The surface covered by this nanobody was a mostly helical face of a DUF1330 domain-containing protein from Paenibacillaceae, where greasy side chains and exposed glycines lay among charged residues. All structures and binding outcomes described here were computed, not measured.

Target sequence: MNAYALMVEYRIEEEARADYLALIGRLAEGGVPVSLYEGTDQPNLFVEIWPAASEEEARACQEERLSERSPWVGIGGMVAGGRSRIHAWTFKPSLGRRPLA

Starting nanobody: QVQLVESGGGSVQAGGSLRLSCAASGTTSSIDMVGWFRQAPGKEREGVAALILIVGYRYYADSVKGRFTVSLDNAKNTVYLQMNSLKPEDTALYYCAAFVFPPTSGSPRGYTSYWGQGTQVTVSA

The predicted pose of the binder on its target:
Amino acid sequence: MNAYALMVEYRIEEEARADYLALIGRLAEGGVPVSLYEGTDQPNLFVEIWPAASEEEARACQEERLSERSPWVGIGGMVAGGRSRIHAWTFKPSLGRRPLA
Amino acid sequence: QVQLVESGGGSVQAGGSLRLSCAASGTTSSIDMVGWFRQAPGKEREGVAALILIVGYRYYADSVKGRFTVSLDNAKNTVYLQMNSLKPEDTALYYCAAFVFPPTSGSPRGYTSYWGQGTQVTVSA
Repeated sequence: MNAYALMVEYRIEEEARADYLALIGRLAEGGVPVSLYEGTDQPNLFVEIWPAASEEEARACQEERLSERSPWVGIGGMVAGGRSRIHAWTFKPSLGRRPLA
Repeated sequence: QVQLVESGGGSVQAGGSLRLSCAASGTTSSIDMVGWFRQAPGKEREGVAALILIVGYRYYADSVKGRFTVSLDNAKNTVYLQMNSLKPEDTALYYCAAFVFPPTSGSPRGYTSYWGQGTQVTVSA
């Protein structure tokens, strides 16, 4: 089964790191299947991967994730360079979109 | 269940100050984050300031940093927004919101939100 995704990328201020991990962990623990990655050579550079079942769902996830009327606004305050340095893109399956058999 | 009532809005000249209050009632011990949001005519609702209770962090939008301060009075279950050096562009309907993590019933967002009815702030040039 192919999956769409939302990818969100930003750098977190060093002094906000502990608060950031606690907040995003709390937000993610409600059964939402987000995966969090940190740069191996770039501390505090984070990437969120949000799976989605369709393009429509991925775009709706993007709207909610970037919404200024949601608790995600709190992460924006922790981002180095401010909320404008949060980058987000939706992705569709590229390889494996059609069954090989 | 959480109920929120905003007060303290009004009209003021540019450079003036106002203090908004958000009185919370109901199951207030479950609140993880509380914040102030605003909506100007023809614009979408945007975050202004928030108190993230689970980590003790205060958020401010870039447009209000240094002018607005969010604070909490636990004894009164009331969140305040002190707004100083007000500008005409701060004119909006201001809302208080509370967020509870995780959701109580099947929400795909991972949180439940409660909103007040809003209080109008008008800043004259």

Numbering runs sequentially along each chain and follows no antibody scheme. Each variant was built from the incumbent, the best design so far, and compared with it. Replacements always refer to the nanobody, and the residues they touched belong to the target.

## Variant 1: Positions 32, 59 and 101

The first variant was Asp32Tyr + Tyr59Phe + Phe101Asn. Asp32, in CDR1, formed a salt bridge with target Arg26. Tyr59, in CDR2, lay against Val73, Gly74 and Gly77. Phe101, in CDR3, touched Arg26, Leu27 and Pro71, and its backbone hydrogen-bonded to Arg26.

Predicted binding was reduced, and the variant could not be placed reliably. Losing both a charge pair and a greasy ring may have been responsible.

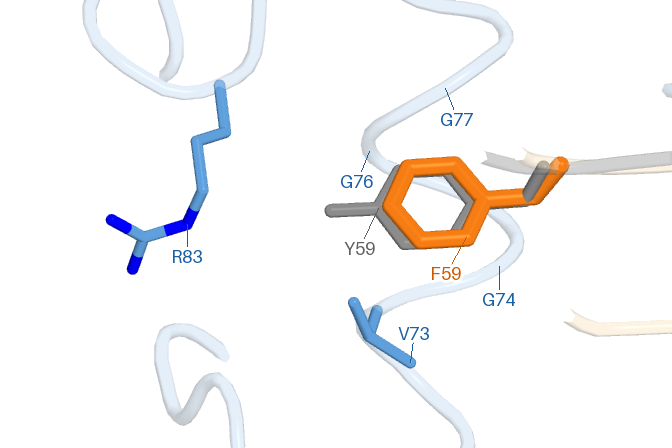
Tyr59Phe near target Val73, Gly74 and Gly77, with the old side chain gray, the new one orange and the target blue. The close-ups each come from a single predicted structure, whose polar contacts are dashed; the text goes by what most predictions agree on, which may be fewer bonds.

## Variant 2: Three aromatic residues

Tyr57Met + Tyr59Asn + Phe101Tyr revisited two of those positions and added CDR2's Tyr57, which rested on target Met78 and hydrogen-bonded to the backbone of Gly77.

The modelled interaction got weaker, with no dependable pose. Removing two neighbouring rings may have left too little covering that helix.

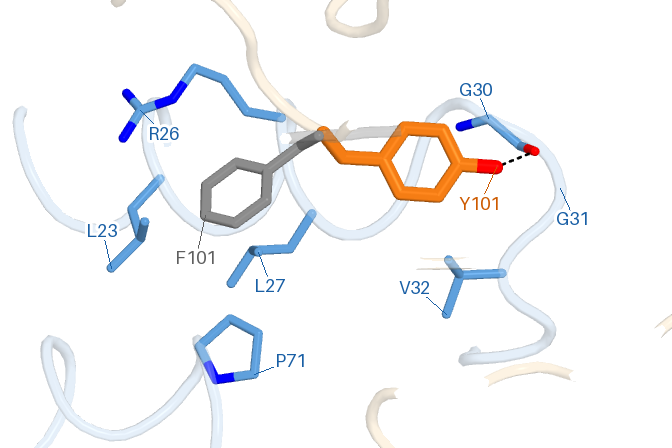
Phe101Tyr beside target Leu23, Arg26, Leu27 and Pro71.

## Variant 3: One change in each CDR

In Asp32Val + Ile54Pro + Pro108Ala, Asp32 was the partner of target Arg26, Ile54 leaned on Leu23 and Arg26, and Pro108 had no consistent contact.

This was a predicted loss, and the pose was uncertain, so the starting design remained the incumbent. Valine cannot form a salt bridge, and proline may have distorted CDR2.

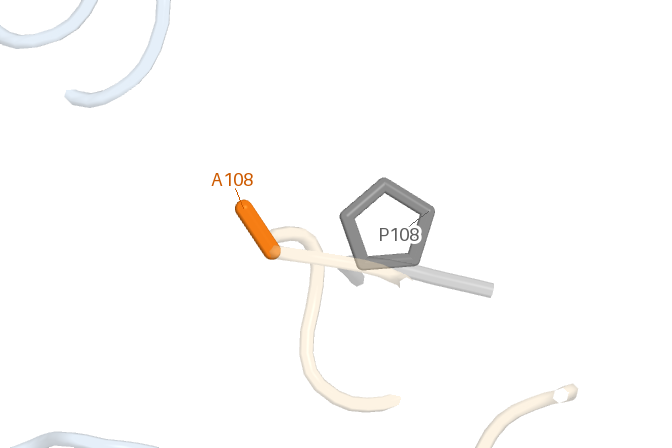
Pro108Ala, with no target residue near enough to draw.

## Variant 4: The middle of CDR3

Next came Gly106Leu + Ser107Trp + Arg109Gly. Neither Gly106 nor Ser107 touched the target consistently, while Arg109 lay against Glu64.

Predicted binding improved greatly, and this variant became the incumbent. Leu106 met target Pro33 and Trp107 met Glu64, which Gly109 only grazed. The unchanged Pro108 now nestled among Trp50, Cys61, Glu64, Arg65 and Trp72, with a backbone hydrogen bond to Trp72. The nanobody's Glu44 lost its salt bridge to Arg69.

Larger hydrophobic side chains and a flexible glycine probably let the loop settle into this pocket, though no single replacement could be credited.

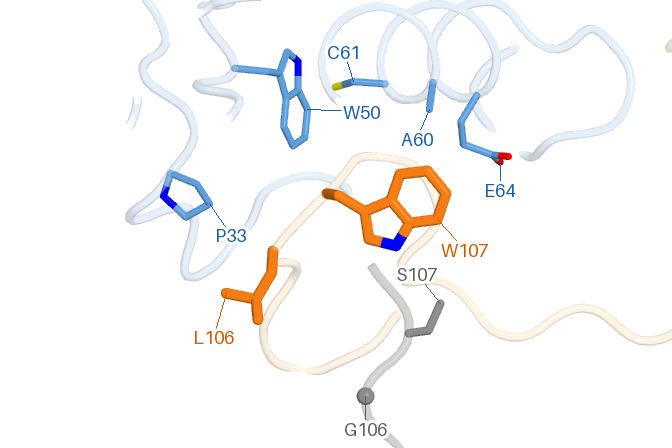
Ser107Trp and Gly106Leu near target Pro33, Trp50, Cys61 and Glu64, with the old binder laid onto the new pose.

## Variant 5: Positions 57, 99 and 108

Tyr57Leu + Phe99Lys + Pro108Arg replaced the pocket proline and two rings. Tyr57 touched target Asp19, Gly77 and Met78, while CDR3's Phe99 covered Ser70 and Pro71.

A large predicted loss followed, without a trustworthy pose. Long, positively charged side chains probably suited neither the nonpolar face of Pro71 nor a pocket lined by tryptophans and Arg65.

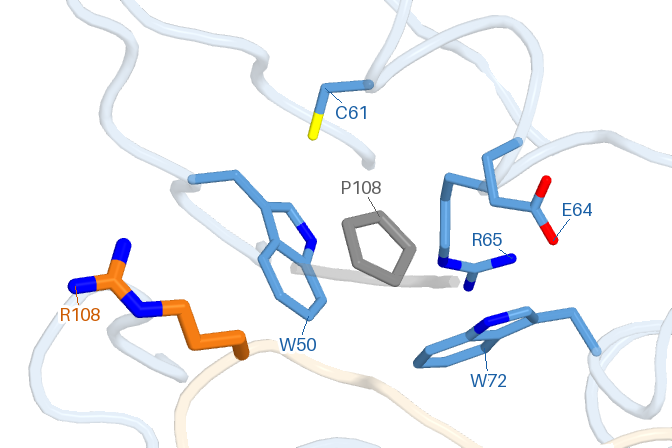
Pro108Arg among target Trp50, Cys61, Arg65 and Trp72, with the variant laid onto the incumbent's pose.

## Variant 6: Positions 54, 107 and 111

The replacements were Ile54Leu + Trp107Phe + Tyr111Leu. Ile54 contacted target Leu23 and Arg26, and Trp107 contacted Glu64. Tyr111, in CDR3, hydrogen-bonded to Glu64 and lay over Ser70 and Pro71.

The modelled interaction became much weaker, and its geometry was unresolved. All three positions stayed hydrophobic, so shape or the loss of Tyr111's hydroxyl may have mattered.

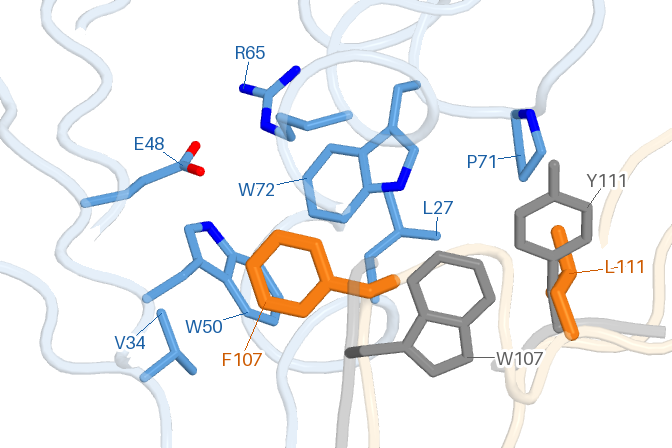
Trp107Phe and Tyr111Leu near target Trp50, Arg65, Pro71 and Trp72, with the variant laid onto the incumbent's pose.

## Variant 7: CDR1 and CDR3

Met33Gln + Trp107Ser + Pro108Gly altered CDR1's Met33, which rested on target Pro71, along with the tryptophan beside Glu64 and the proline in the pocket.

Predicted binding fell sharply, and no convincing pose emerged. Serine and glycine offer little surface to bury, and they probably loosened the loop as well.

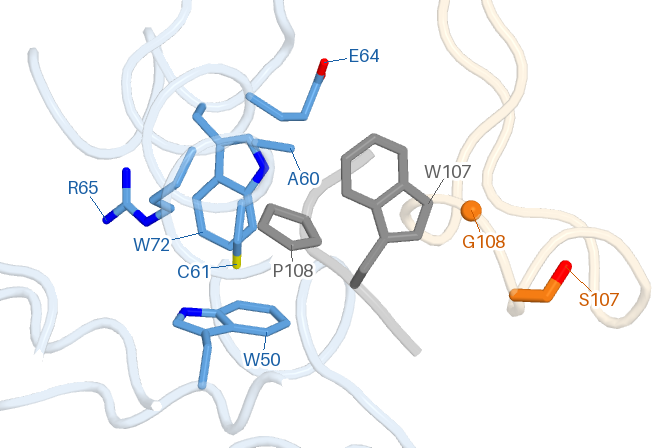
Pro108Gly and Trp107Ser near target Trp50, Cys61, Glu64 and Trp72, with the variant laid onto the incumbent's pose.

## Variant 8: Positions 59, 103 and 108

This variant combined Tyr59Ser + Pro103Glu + Pro108Val. Tyr59 lay on target Val73 and Gly77, Pro103 only brushed Glu29, and Pro108 occupied the pocket.

The result was a predicted gain, making this the new incumbent. Ser59 hydrogen-bonded to the backbone of target Gly74 and Gly77, Val108 kept the proline's contacts, and Glu103 skimmed Gly30 and Gly31. In the framework, Gly47 gained hydrogen bonds to Glu68 and Arg83, and Glu46 no longer sat near the like-charged Glu68. Tyr57 lost its hydrogen bond to Gly77.

Glycines leave a helix backbone exposed, so a short hydroxyl side chain may have allowed a closer fit, although serine was never tested alone.

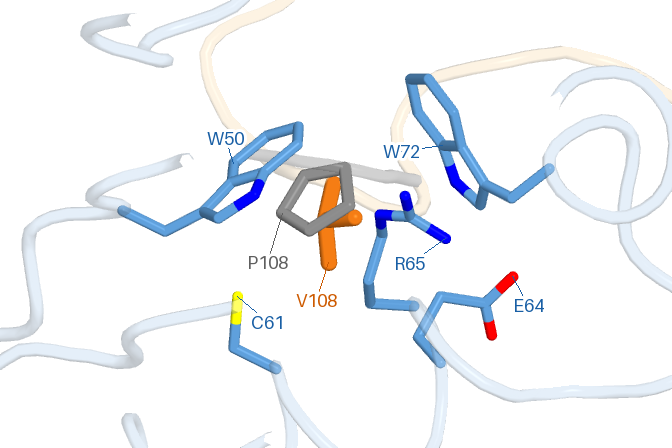
Pro108Val surrounded by target Trp50, Cys61, Glu64, Arg65 and Trp72.

## Variant 9: Positions 33, 59 and 108

Met33Leu + Ser59Leu + Val108Gln changed the methionine on target Pro71, the serine bonded to Gly74 and Gly77, and the valine in the pocket.

Predicted binding was greatly reduced, with no reliable placement. Leucine cannot make the serine's side-chain hydrogen bonds, and glutamine may have been too long and polar for the pocket.

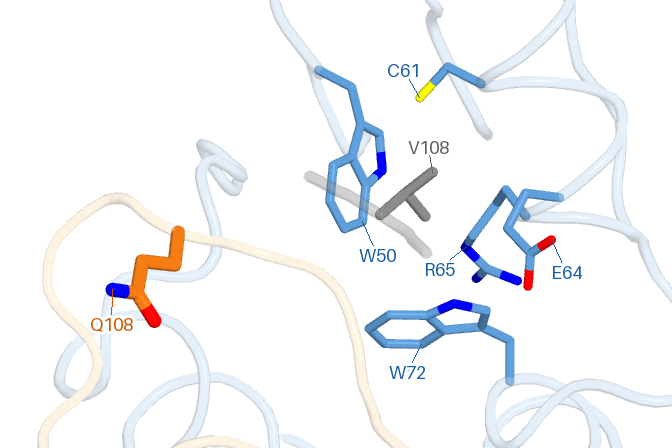
Val108Gln among target Trp50, Cys61, Arg65 and Trp72, with the variant laid onto the incumbent's pose.

## Variant 10: Three aliphatic residues

In Ile54Pro + Leu106Val + Val108Ile, Ile54 had leaned on target Leu23 and Arg26, Leu106 had lightly touched Gly31 and Pro33, and Val108 had filled the pocket.

The predicted loss was large. Pro54 left Leu23 and hardly reached Arg26, while its neighbour Val55 came away from Ala22 and Leu23. Val106 remained peripheral, and Ile108 stayed in the pocket without the hydrogen bond to Trp72. Proline probably disturbed CDR2's fit against the helix, though isoleucine may have contributed.

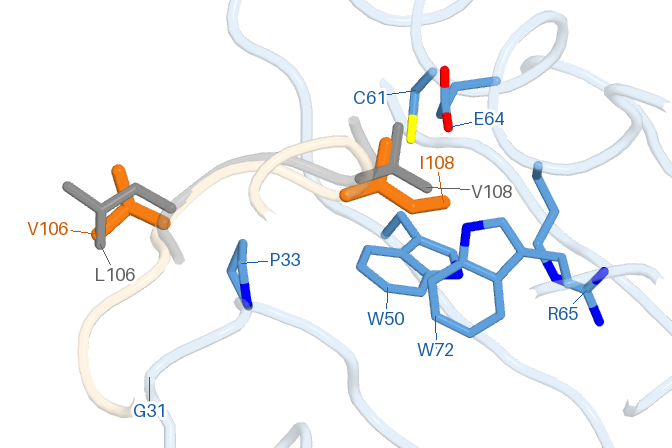
Val108Ile and Leu106Val near target Pro33, Trp50, Cys61 and Trp72.

## Variant 11: Along CDR3

The next variant was Glu103Ser + Ser105Tyr + Trp107Ala. Glu103 skimmed target Gly30 and Gly31, Ser105 shared a backbone hydrogen bond with Val32, and Trp107 now rested on Ala60 and Cys61.

The modelled interaction weakened. Tyr105 lay against Val32 and Pro33 but lost the hydrogen bond, although Leu106 gained one to Gly31. Ser103 stayed marginal, and Ala107 only grazed Trp50. The added ring apparently did not make up for the surface that tryptophan had covered.

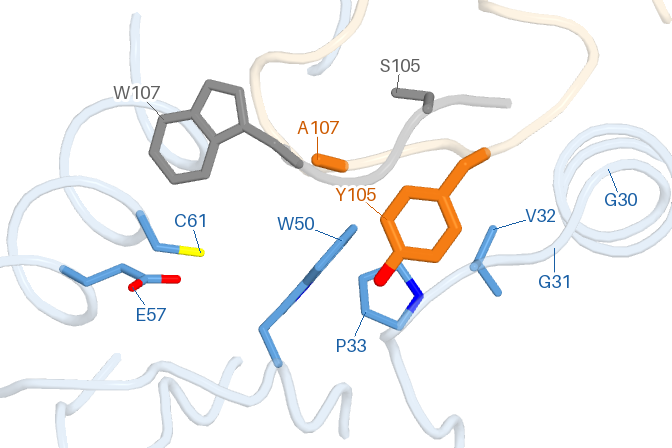
Ser105Tyr and Trp107Ala near target Val32, Pro33, Trp50 and Cys61.

## Variant 12: Ile54 and two phenylalanines

Ile54Gln + Phe99Val + Phe101Leu involved Ile54 on target Leu23 and Arg26, Phe99 on Ser70 and Pro71, and Phe101 on Leu27, Pro71 and Trp72.

Predicted binding dropped steeply, leaving the pose in doubt. Aromatic rings stack well against proline, and the smaller side chains may have left gaps around Pro71.

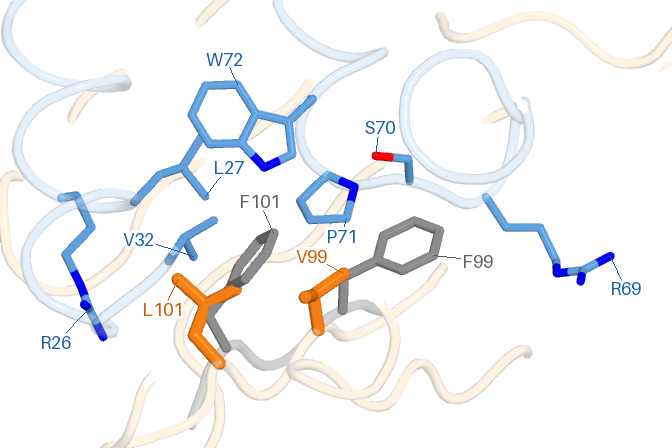
Phe101Leu and Phe99Val near target Leu27, Ser70, Pro71 and Trp72.

## Variant 13: Positions 54, 55 and 99

With Ile54Tyr + Val55Gly + Phe99Tyr, the changes fell on the CDR2 pair that together covered target Asp19, Ala22, Leu23 and Arg26, and on the ring over Ser70 and Pro71.

This gave a large predicted loss and no credible pose. Tyrosine may have crowded the helix while glycine uncovered it, and the effect of the added hydroxyl at 99 could not be separated.

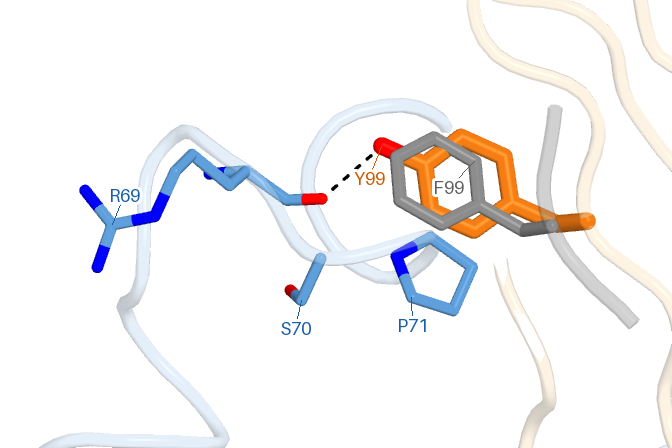
Phe99Tyr beside target Arg69, Ser70 and Pro71.

## Variant 14: Positions 33, 54 and 108

Met33Ala + Ile54Val + Val108Arg replaced the residues touching target Pro71, the Leu23 and Arg26 pair, and the Trp50 pocket, respectively.

The modelled interaction was far weaker, and the nanobody's position was unclear. Two hydrophobic contacts were probably thinned, and arginine again seemed a poor match for the pocket.

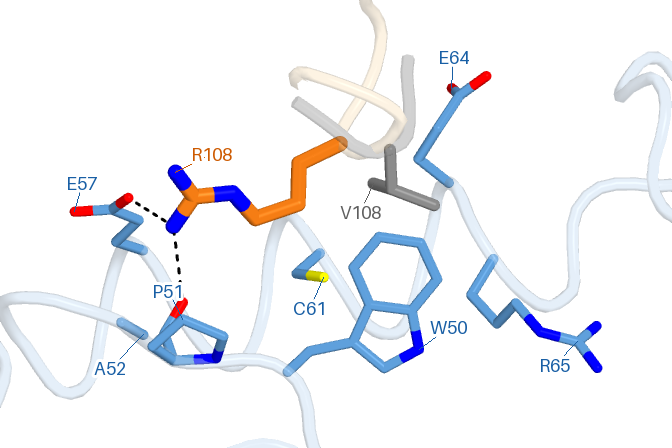
Val108Arg near target Trp50, Glu57, Cys61, Glu64 and Arg65.

## Variant 15: Positions 55, 99 and 111

The replacements here were Val55His + Phe99Val + Tyr111Glu. Val55 touched target Asp19, Ala22 and Leu23. Phe99 and Tyr111 both covered Ser70 and Pro71, and Tyr111 also hydrogen-bonded to Glu64.

Predicted binding was much reduced, without a dependable pose. Two rings were removed from Pro71, and the new glutamate may have been repelled by Glu64.

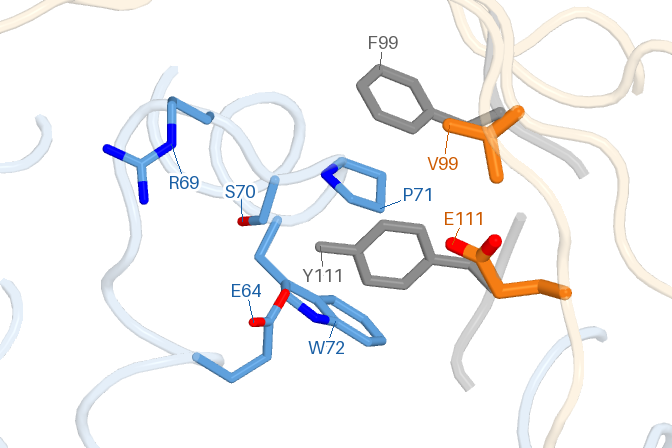
Tyr111Glu and Phe99Val near target Glu64, Ser70 and Pro71, with the variant laid onto the incumbent's pose.

## Variant 16: Three larger side chains

In Tyr57Trp + Thr104Tyr + Val108Ile, Tyr57 had contacted target Ala16, Asp19 and Met78, Thr104 had brushed Gly30, and Val108 had sat in the pocket.

The outcome was a predicted loss. Trp57 additionally reached Glu15, Tyr104 stayed peripheral, and Ile108 kept the pocket contacts, this time including the hydrogen bond. However, Ser59 lost its bond to Gly77, Phe101 left Trp72, and the nanobody's Glu46 again approached Glu68. The extra bulk may have shifted the whole binder.

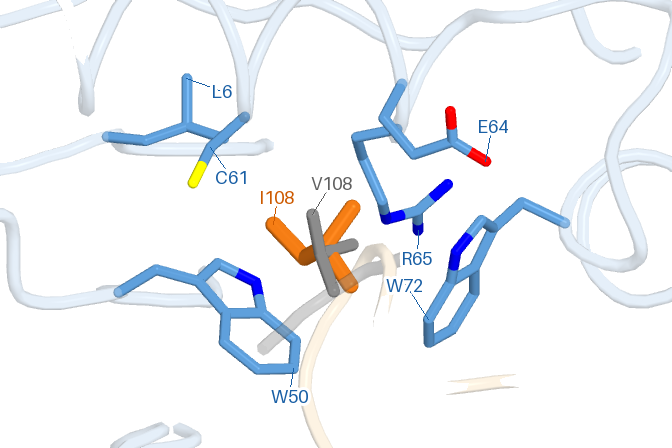
Val108Ile among target Trp50, Cys61, Glu64, Arg65 and Trp72.

## What the predictions favor

The best design was variant 8, carrying Tyr59Ser + Pro103Glu + Gly106Leu + Ser107Trp + Pro108Val + Arg109Gly. Its predicted binding was greatly improved over the start, and its interface was modelled with confidence.

Final sequence: QVQLVESGGGSVQAGGSLRLSCAASGTTSSIDMVGWFRQAPGKEREGVAALILIVGYRSYADSVKGRFTVSLDNAKNTVYLQMNSLKPEDTALYYCAAFVFPETSLWVGGYTSYWGQGTQVTVSA

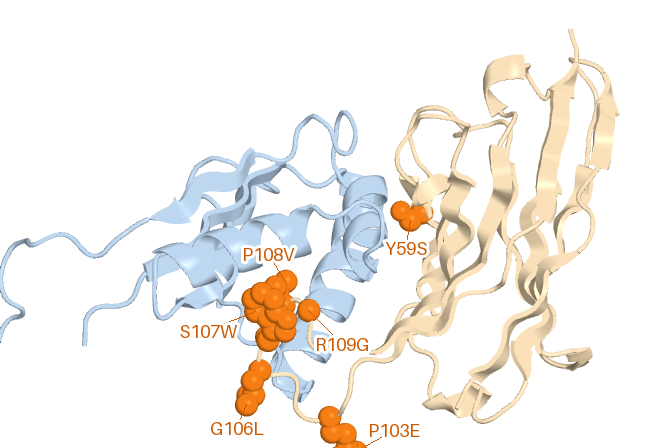
The final complex, with the target pale blue, the nanobody pale orange and side chains that differ from the start as orange spheres.

Because replacements came in threes, preferences at single positions remain inferences. In CDR3, the predictions favored a compact nonpolar residue at 108, valine or proline, in the pocket between target Trp50 and Trp72, with Trp107 alongside on Ala60 and Cys61. Target Pro71 was best surrounded by the nanobody's Met33, Phe99, Phe101 and Tyr111, the last also hydrogen-bonding to Glu64.

In CDR2, they favored the branched Ile54 and Val55 against target Leu23, Tyr57 on Met78, and a small hydrogen-bond donor at 59 facing Gly74 and Gly77. The framework completed the interface, with Phe37, Arg45, Gly47 and Trp115 around target Glu68 and Arg69.

The changes to avoid, going by the predicted losses they accompanied, were long polar or charged residues at 108, smaller side chains at 107, proline at 54, and removal of the rings around target Pro71.